A phenylalanine near the C-terminus of a resolvase from Acinetobacter bereziniae marks the target site, where several side chains of a 72-residue helical minibinder gather around its ring.

Target sequence: MRAYAYFRTEEVSKEDFNYADYLKKYGYEIPKNRFIFEQVKVGTPLNFRQNLIILINYTLESGDLLIIDGIDSLGSDFKEIYSIVSVIFKKGIRLVCLEFSKKEIKGDIAKYIKFATL

Starting binder: SDEAAERFRREFREIMRSAPPGSEEEREAEFEEIKRILRRAIREAGDEIDESMLDFLTSYHASVAREYRRAQ

Predicted structure:
Amino acid sequence: MRAYAYFRTEEVSKEDFNYADYLKKYGYEIPKNRFIFEQVKVGTPLNFRQNLIILINYTLESGDLLIIDGIDSLGSDFKEIYSIVSVIFKKGIRLVCLEFSKKEIKGDIAKYIKFATL
Amino acid sequence: SDEAAERFRREFREIMRSAPPGSEEEREAEFEEIKRILRRAIREAGDEIDESMLDFLTSYHASVAREYRRAQ
Repeated sequence: MRAYAYFRTEEVSKEDFNYADYLKKYGYEIPKNRFIFEQVKVGTPLNFRQNLIILINYTLESGDLLIIDGIDSLGSDFKEIYSIVSVIFKKGIRLVCLEFSKKEIKGDIAKYIKFATL
Repeated sequence: SDEAAERFRREFREIMRSAPPGSEEEREAEFEEIKRILRRAIREAGDEIDESMLDFLTSYHASVAREYRRAQ
């Protein structure tokens, strides 16, 4: 089982955030070549997040773990987030979001679409 | 079940329109309030819920509130 981390950032700045220490704080030690970065604004539509698309569709395999820091890493609105989470789960990829919990995200997201606001 | 979802959306809109939280404590309180009304609505609709999916949906709505306030 492999683990990858995906980080969305808006800045090219060399003010280095130590992503390895950040992940280690939550109990994750992964090789730096499995840190995937995307330099886009938070509102950028999913189809412009090429590194995420490549990661989900081609790099990750069933049983692999994807670590993200916040839900907005996966898309710009609920439809996009729902669609990519659905693909992640269909492919057997495990998902953890660090913003609010270290718990693996599980369950049937389709049951909850009616509670999505917008 | 549509009634429960509509009640949740109405309550969430009130949270979304309130002043943004000014401290970490206020942010956590807002998260827990969104989580509480969402959990209640899902239960009223007759659904079982995984706590991680509840956290996911709560996080989504907290993000919606932040974006709404930023656009004001």

Every structure and binding verdict here is computed rather than measured. Each mutant is built from, and compared with, the reference, meaning the best binder so far.

## Positions 48, 49 and 52

With aspartate in place of Glu48, valine in place of Ile49 and aspartate in place of Ser52, is predicted binding stronger or weaker?

Prediction: Weaker. The binder's Ser52 normally rests against target Ile105 and hydrogen-bonds to the backbone of target Lys106. The mutant cannot be placed reliably, and no single mutation can be blamed.

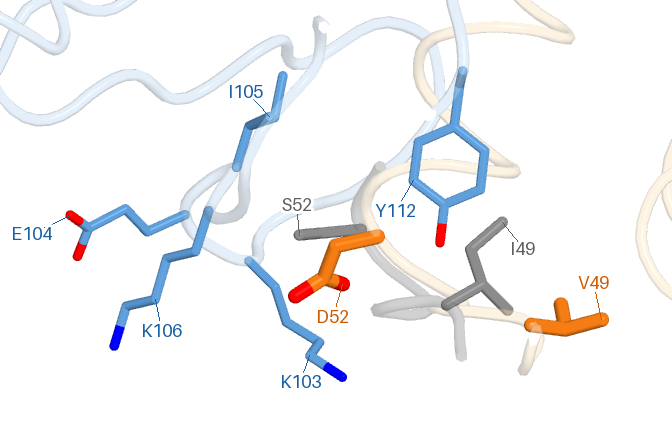
Aspartate 52 and valine 49 near target Ile105, Lys106 and Tyr112, with old side chains gray, new ones orange and target residues blue. Here and below, any dashes link polar atoms that lie close in one sampled model; the text goes by what most predictions agree on, which may be fewer bonds.

## Position 67

Arginine in place of Glu67 leaves modelled binding about the same: true or false?

Prediction: False; it is far stronger. Glutamate only grazes target Val42, whereas arginine hydrogen-bonds to the backbone of target Ser76. A long hydrogen-bond donor probably suits this spot. Elsewhere, binder Glu48 gains a salt bridge to target Lys111. This mutant becomes the reference.

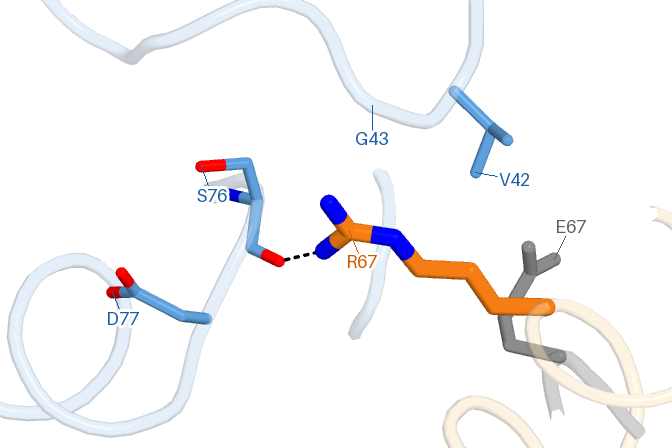
Arginine in place of Glu67, near target Val42 and Ser76.

## Position 66

Is histidine in place of Arg66 beneficial, detrimental or neutral?

Prediction: Strongly detrimental. Arginine forms salt bridges with target Asp72 and Glu99, while histidine holds no lasting contact. It is probably too short and too weakly charged for this acidic patch.

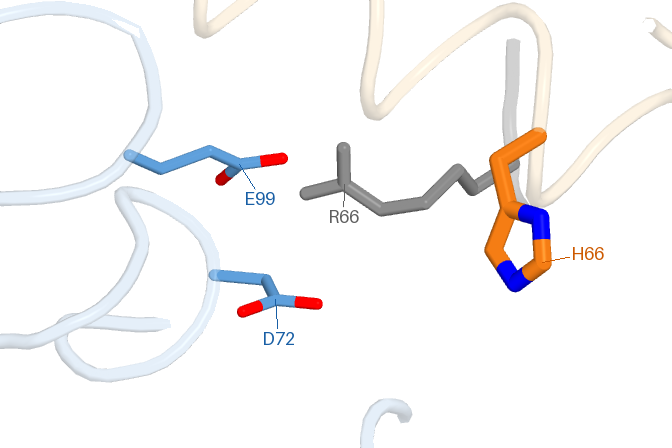
Histidine in place of Arg66, near target Asp72 and Glu99.

## Position 70

Would you call lysine in place of Arg70 a gain or a loss?

Prediction: Seemingly neither. Arginine brushes target Val42, and lysine forms a salt bridge with target Glu10. Lost polar contacts to target Lys111 and Glu99 may offset that bridge. Arginine stays.

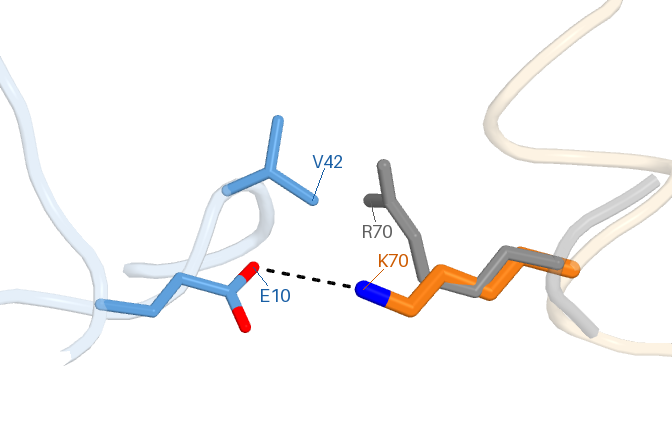
Lysine in place of Arg70, near target Glu10 and Val42.

## Position 61

Would a mutant with asparagine in place of His61 outcompete the reference?

Prediction: No, it would plausibly lose by a wide margin. Asparagine keeps hydrogen bonds to target Phe115 and Thr117 but loses histidine's packing against target Ala116 and Thr117. The ring's fit seems to matter beyond its hydrogen bonding.

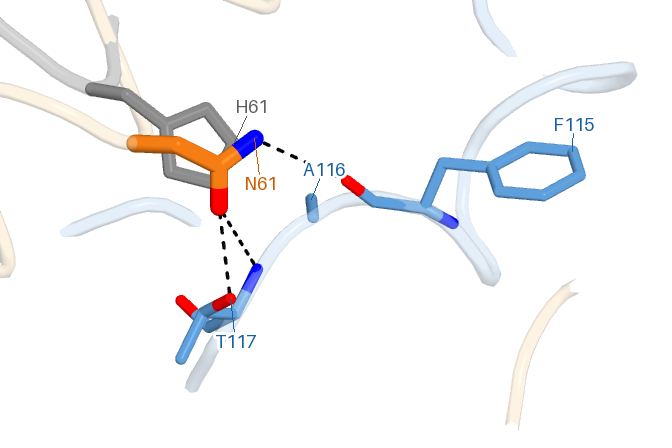
Asparagine in place of His61, near target Phe115, Ala116 and Thr117.

## Position 57

Does threonine in place of Leu57 make computed binding stronger or weaker?

Prediction: Much weaker. Both residues touch target Tyr112, but binder Tyr60 loses its hydrogen bond to the backbone of target Thr117. Threonine, shorter and branched near the backbone, may unsettle the binder's third helix.

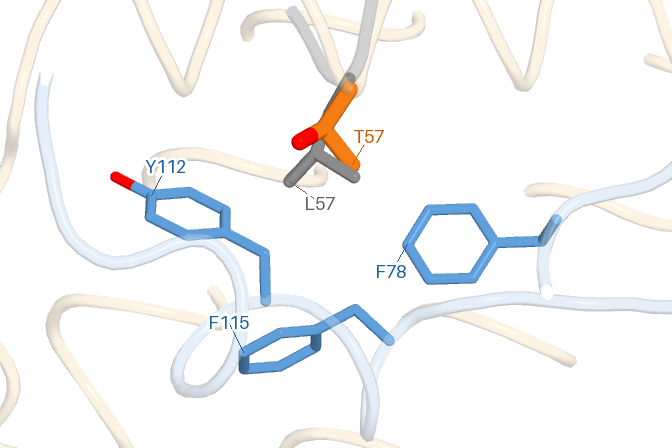
Threonine in place of Leu57, near target Phe78, Tyr112 and Phe115.

## Position 60

With alanine in place of Tyr60, expected binding matches the reference: true or false?

Prediction: False; it is weaker. Tyrosine lies against target Phe78, Ile81, Ala116 and Thr117, and hydrogen-bonds to that threonine's backbone. Alanine touches target Ile71 and Phe78 but lacks the bond and probably leaves space unfilled.

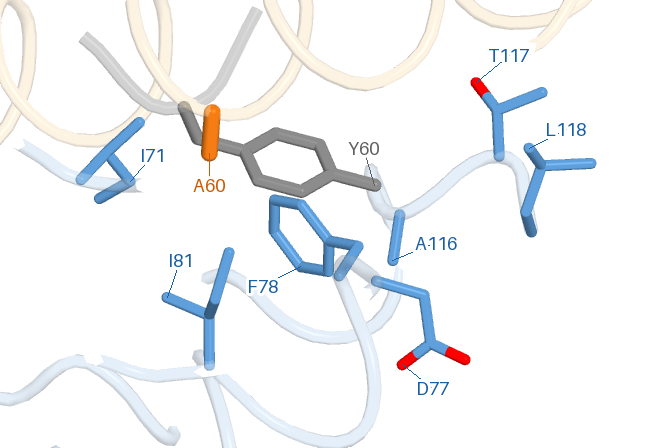
Alanine in place of Tyr60, near target Ile71, Phe78, Ile81 and Thr117.

## Position 31

Which label fits leucine in place of Phe31: beneficial, detrimental or neutral?

Prediction: Neutral. Phenylalanine leans on target Glu99 and Phe100, while leucine merely skims the glutamate. Either that packing contributes little or new contacts elsewhere compensate. The reference keeps phenylalanine.

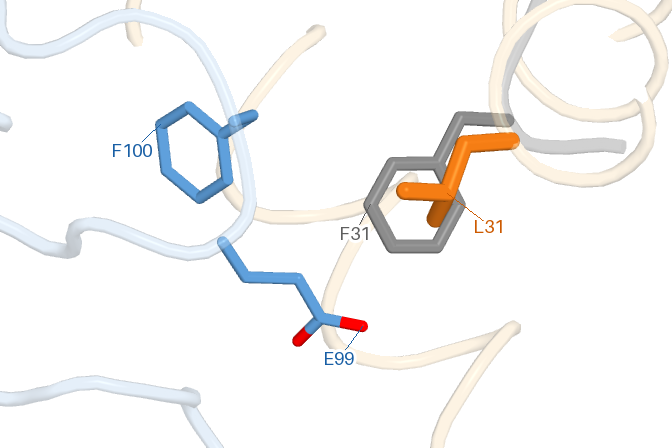
Leucine in place of Phe31, near target Glu99 and Phe100.

## Positions 9, 38 and 53

Do glutamine in place of Arg9, isoleucine in place of Leu38 and phenylalanine in place of Met53 add up to a gain or a loss?

Prediction: Seemingly a large loss. In the reference, arginine bonds to the backbone of target Lys114, leucine meets target Phe115, and methionine lies along target Lys106 through Ile109 and Tyr112. A rigid ring may fit poorly where flexible methionine does, but the mutant has no dependable placement and the mutations cannot be separated.

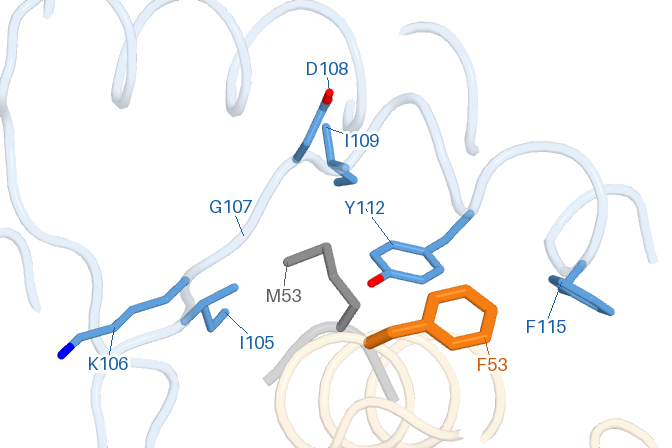
Phenylalanine in place of Met53, near target Gly107, Ile109 and Tyr112.

## Position 42

Would valine in place of Ile42 let the mutant outcompete the reference?

Prediction: No, it would plausibly lose. Both side chains reach target Tyr112 and Phe115. Valine is one carbon smaller and may fit less snugly against these rings.

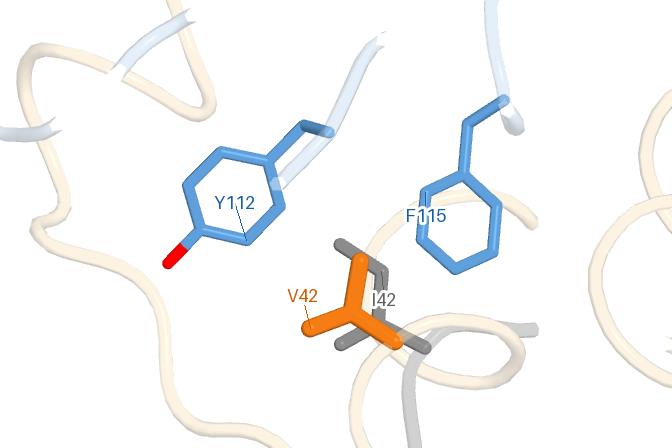
Valine in place of Ile42, near target Tyr112 and Phe115.

## Position 56

Is modelled binding stronger or weaker with glycine in place of Phe56?

Prediction: Far weaker. Phenylalanine nestles among target Ile71, Phe78, Ile81, Ile105 and Ile109. With glycine the binder shifts, and this position only grazes target Glu99 and Phe100. The ring likely anchors the binder in that hydrophobic pocket.

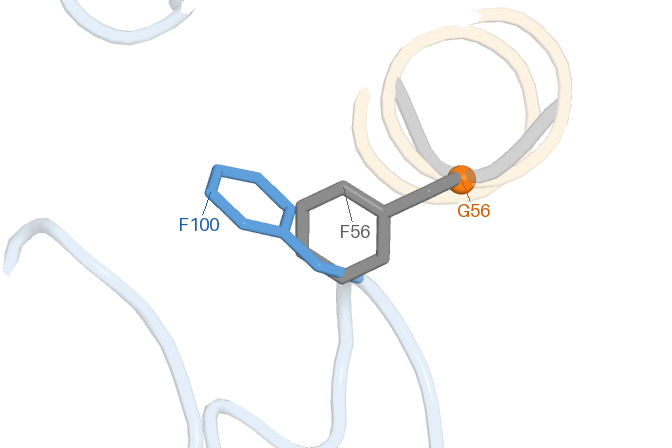
Glycine in place of Phe56, near target Phe100, with the old binder laid onto the new pose.

## Positions 50, 55 and 70

Leucine in place of Asp50, isoleucine in place of Asp55 and aspartate in place of Arg70 together leave predicted binding about equal: true or false?

Prediction: False; it is much weaker. The original aspartates contact target Tyr112 and Phe100, respectively, and the arginine brushes target Val42. The mutant's position on the target is uncertain, so contacts cannot identify the cause.

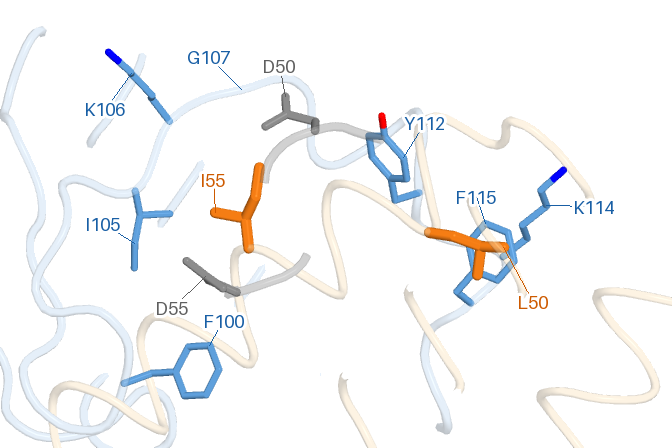
Leucine 50 and isoleucine 55 near target Phe100 and Tyr112, with the mutant laid onto the reference pose.

## Position 62

Is asparagine in place of Ala62 beneficial, detrimental or neutral?

Prediction: Highly detrimental. Alanine scarcely reaches target Glu99, yet the mutant finds no convincing arrangement on the target. Contacts do not explain this, though asparagine's low helix propensity might.

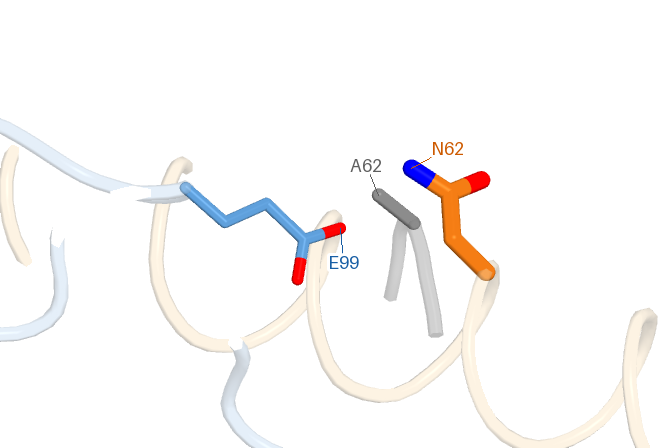
Asparagine in place of Ala62, near target Glu99.

## Valine at position 5

In your view, is valine in place of Ala5 a gain or a loss?

Prediction: Seemingly a wash. Both residues sit against target Lys114 and Phe115, and the added bulk brings no evident advantage. Valine is not carried forward.

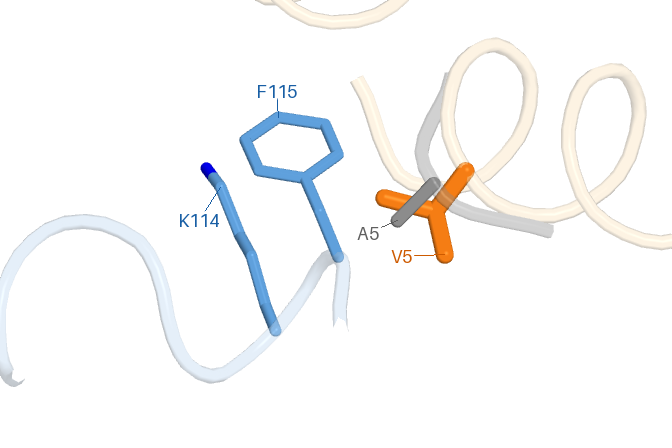
Valine in place of Ala5, near target Lys114 and Phe115.

## Proline at position 5

Would a mutant with proline in place of Ala5 outcompete the reference?

Prediction: Yes, plausibly. Proline meets target Lys114 and Phe115 just as alanine and valine do, so contact partners do not explain the gain. Its rigid ring may steady the start of the binder's first helix. This mutant becomes the reference.

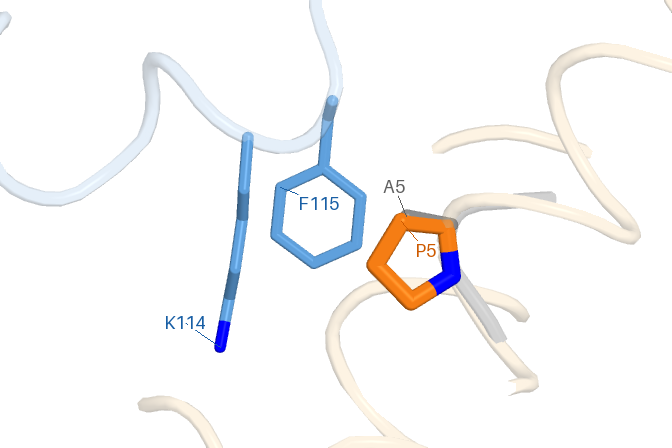
Proline in place of Ala5, near target Lys114 and Phe115.

## Positions 47, 50 and 62

With glutamine in place of Asp47, proline in place of Asp50 and arginine in place of Ala62, is computed binding stronger or weaker?

Prediction: Stronger. In the binder's loop, position 47 trades a salt bridge with target Lys114 for a hydrogen bond to the backbone of target Lys111, and position 50 switches from target Tyr112 to Lys106. Arginine touches target Phe100, as alanine does in the reference, and may be tolerated because it suits helices better than asparagine. No mutation earns the credit alone, and all three are kept.

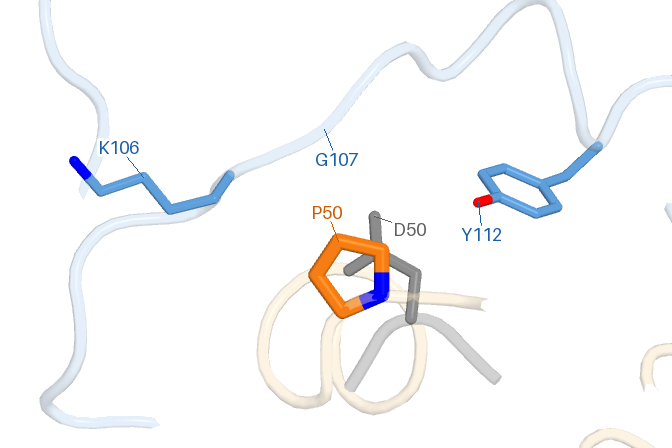
Proline in place of Asp50, near target Lys106, Gly107 and Tyr112.

## What the target wants

The best design carries Pro5, Gln47, Pro50, Arg62 and Arg67, and is predicted to bind far better than the starting binder.

Final binder: SDEAPERFRREFREIMRSAPPGSEEEREAEFEEIKRILRRAIREAGQEIPESMLDFLTSYHRSVARRYRRAQ

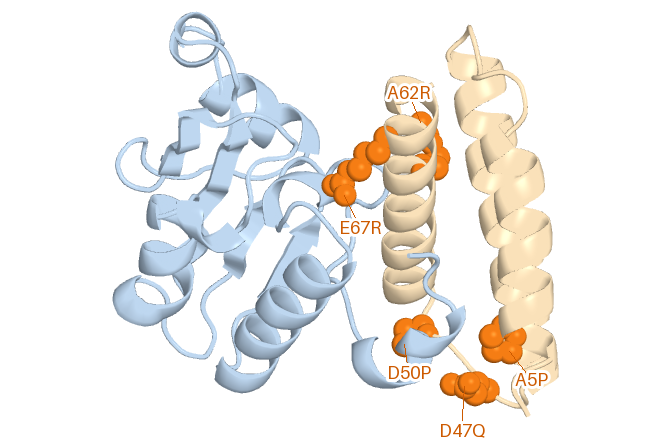
The final complex, with the target pale blue, the binder pale orange and side chains that differ from the start as orange spheres.

The predictions favor an interface carried by the binder's third helix. They call for rings at Phe56 and Tyr60 against the hydrophobic surface around target Ile81, and for His61 to both pack and hydrogen-bond at target Thr117. Binder Leu57 and, on the second helix, Ile42 supply full-sized aliphatic side chains against target Tyr112. Long, positive side chains are favored at binder positions 66 and 67, both of which pair with target Asp72 in the final model, and proline is favored at position 5.

The predictions argue against shrinking the binder's side chains at 42, 56, 57, 60, 61 or 66, even when their contacts appear to survive, and against asparagine at 62.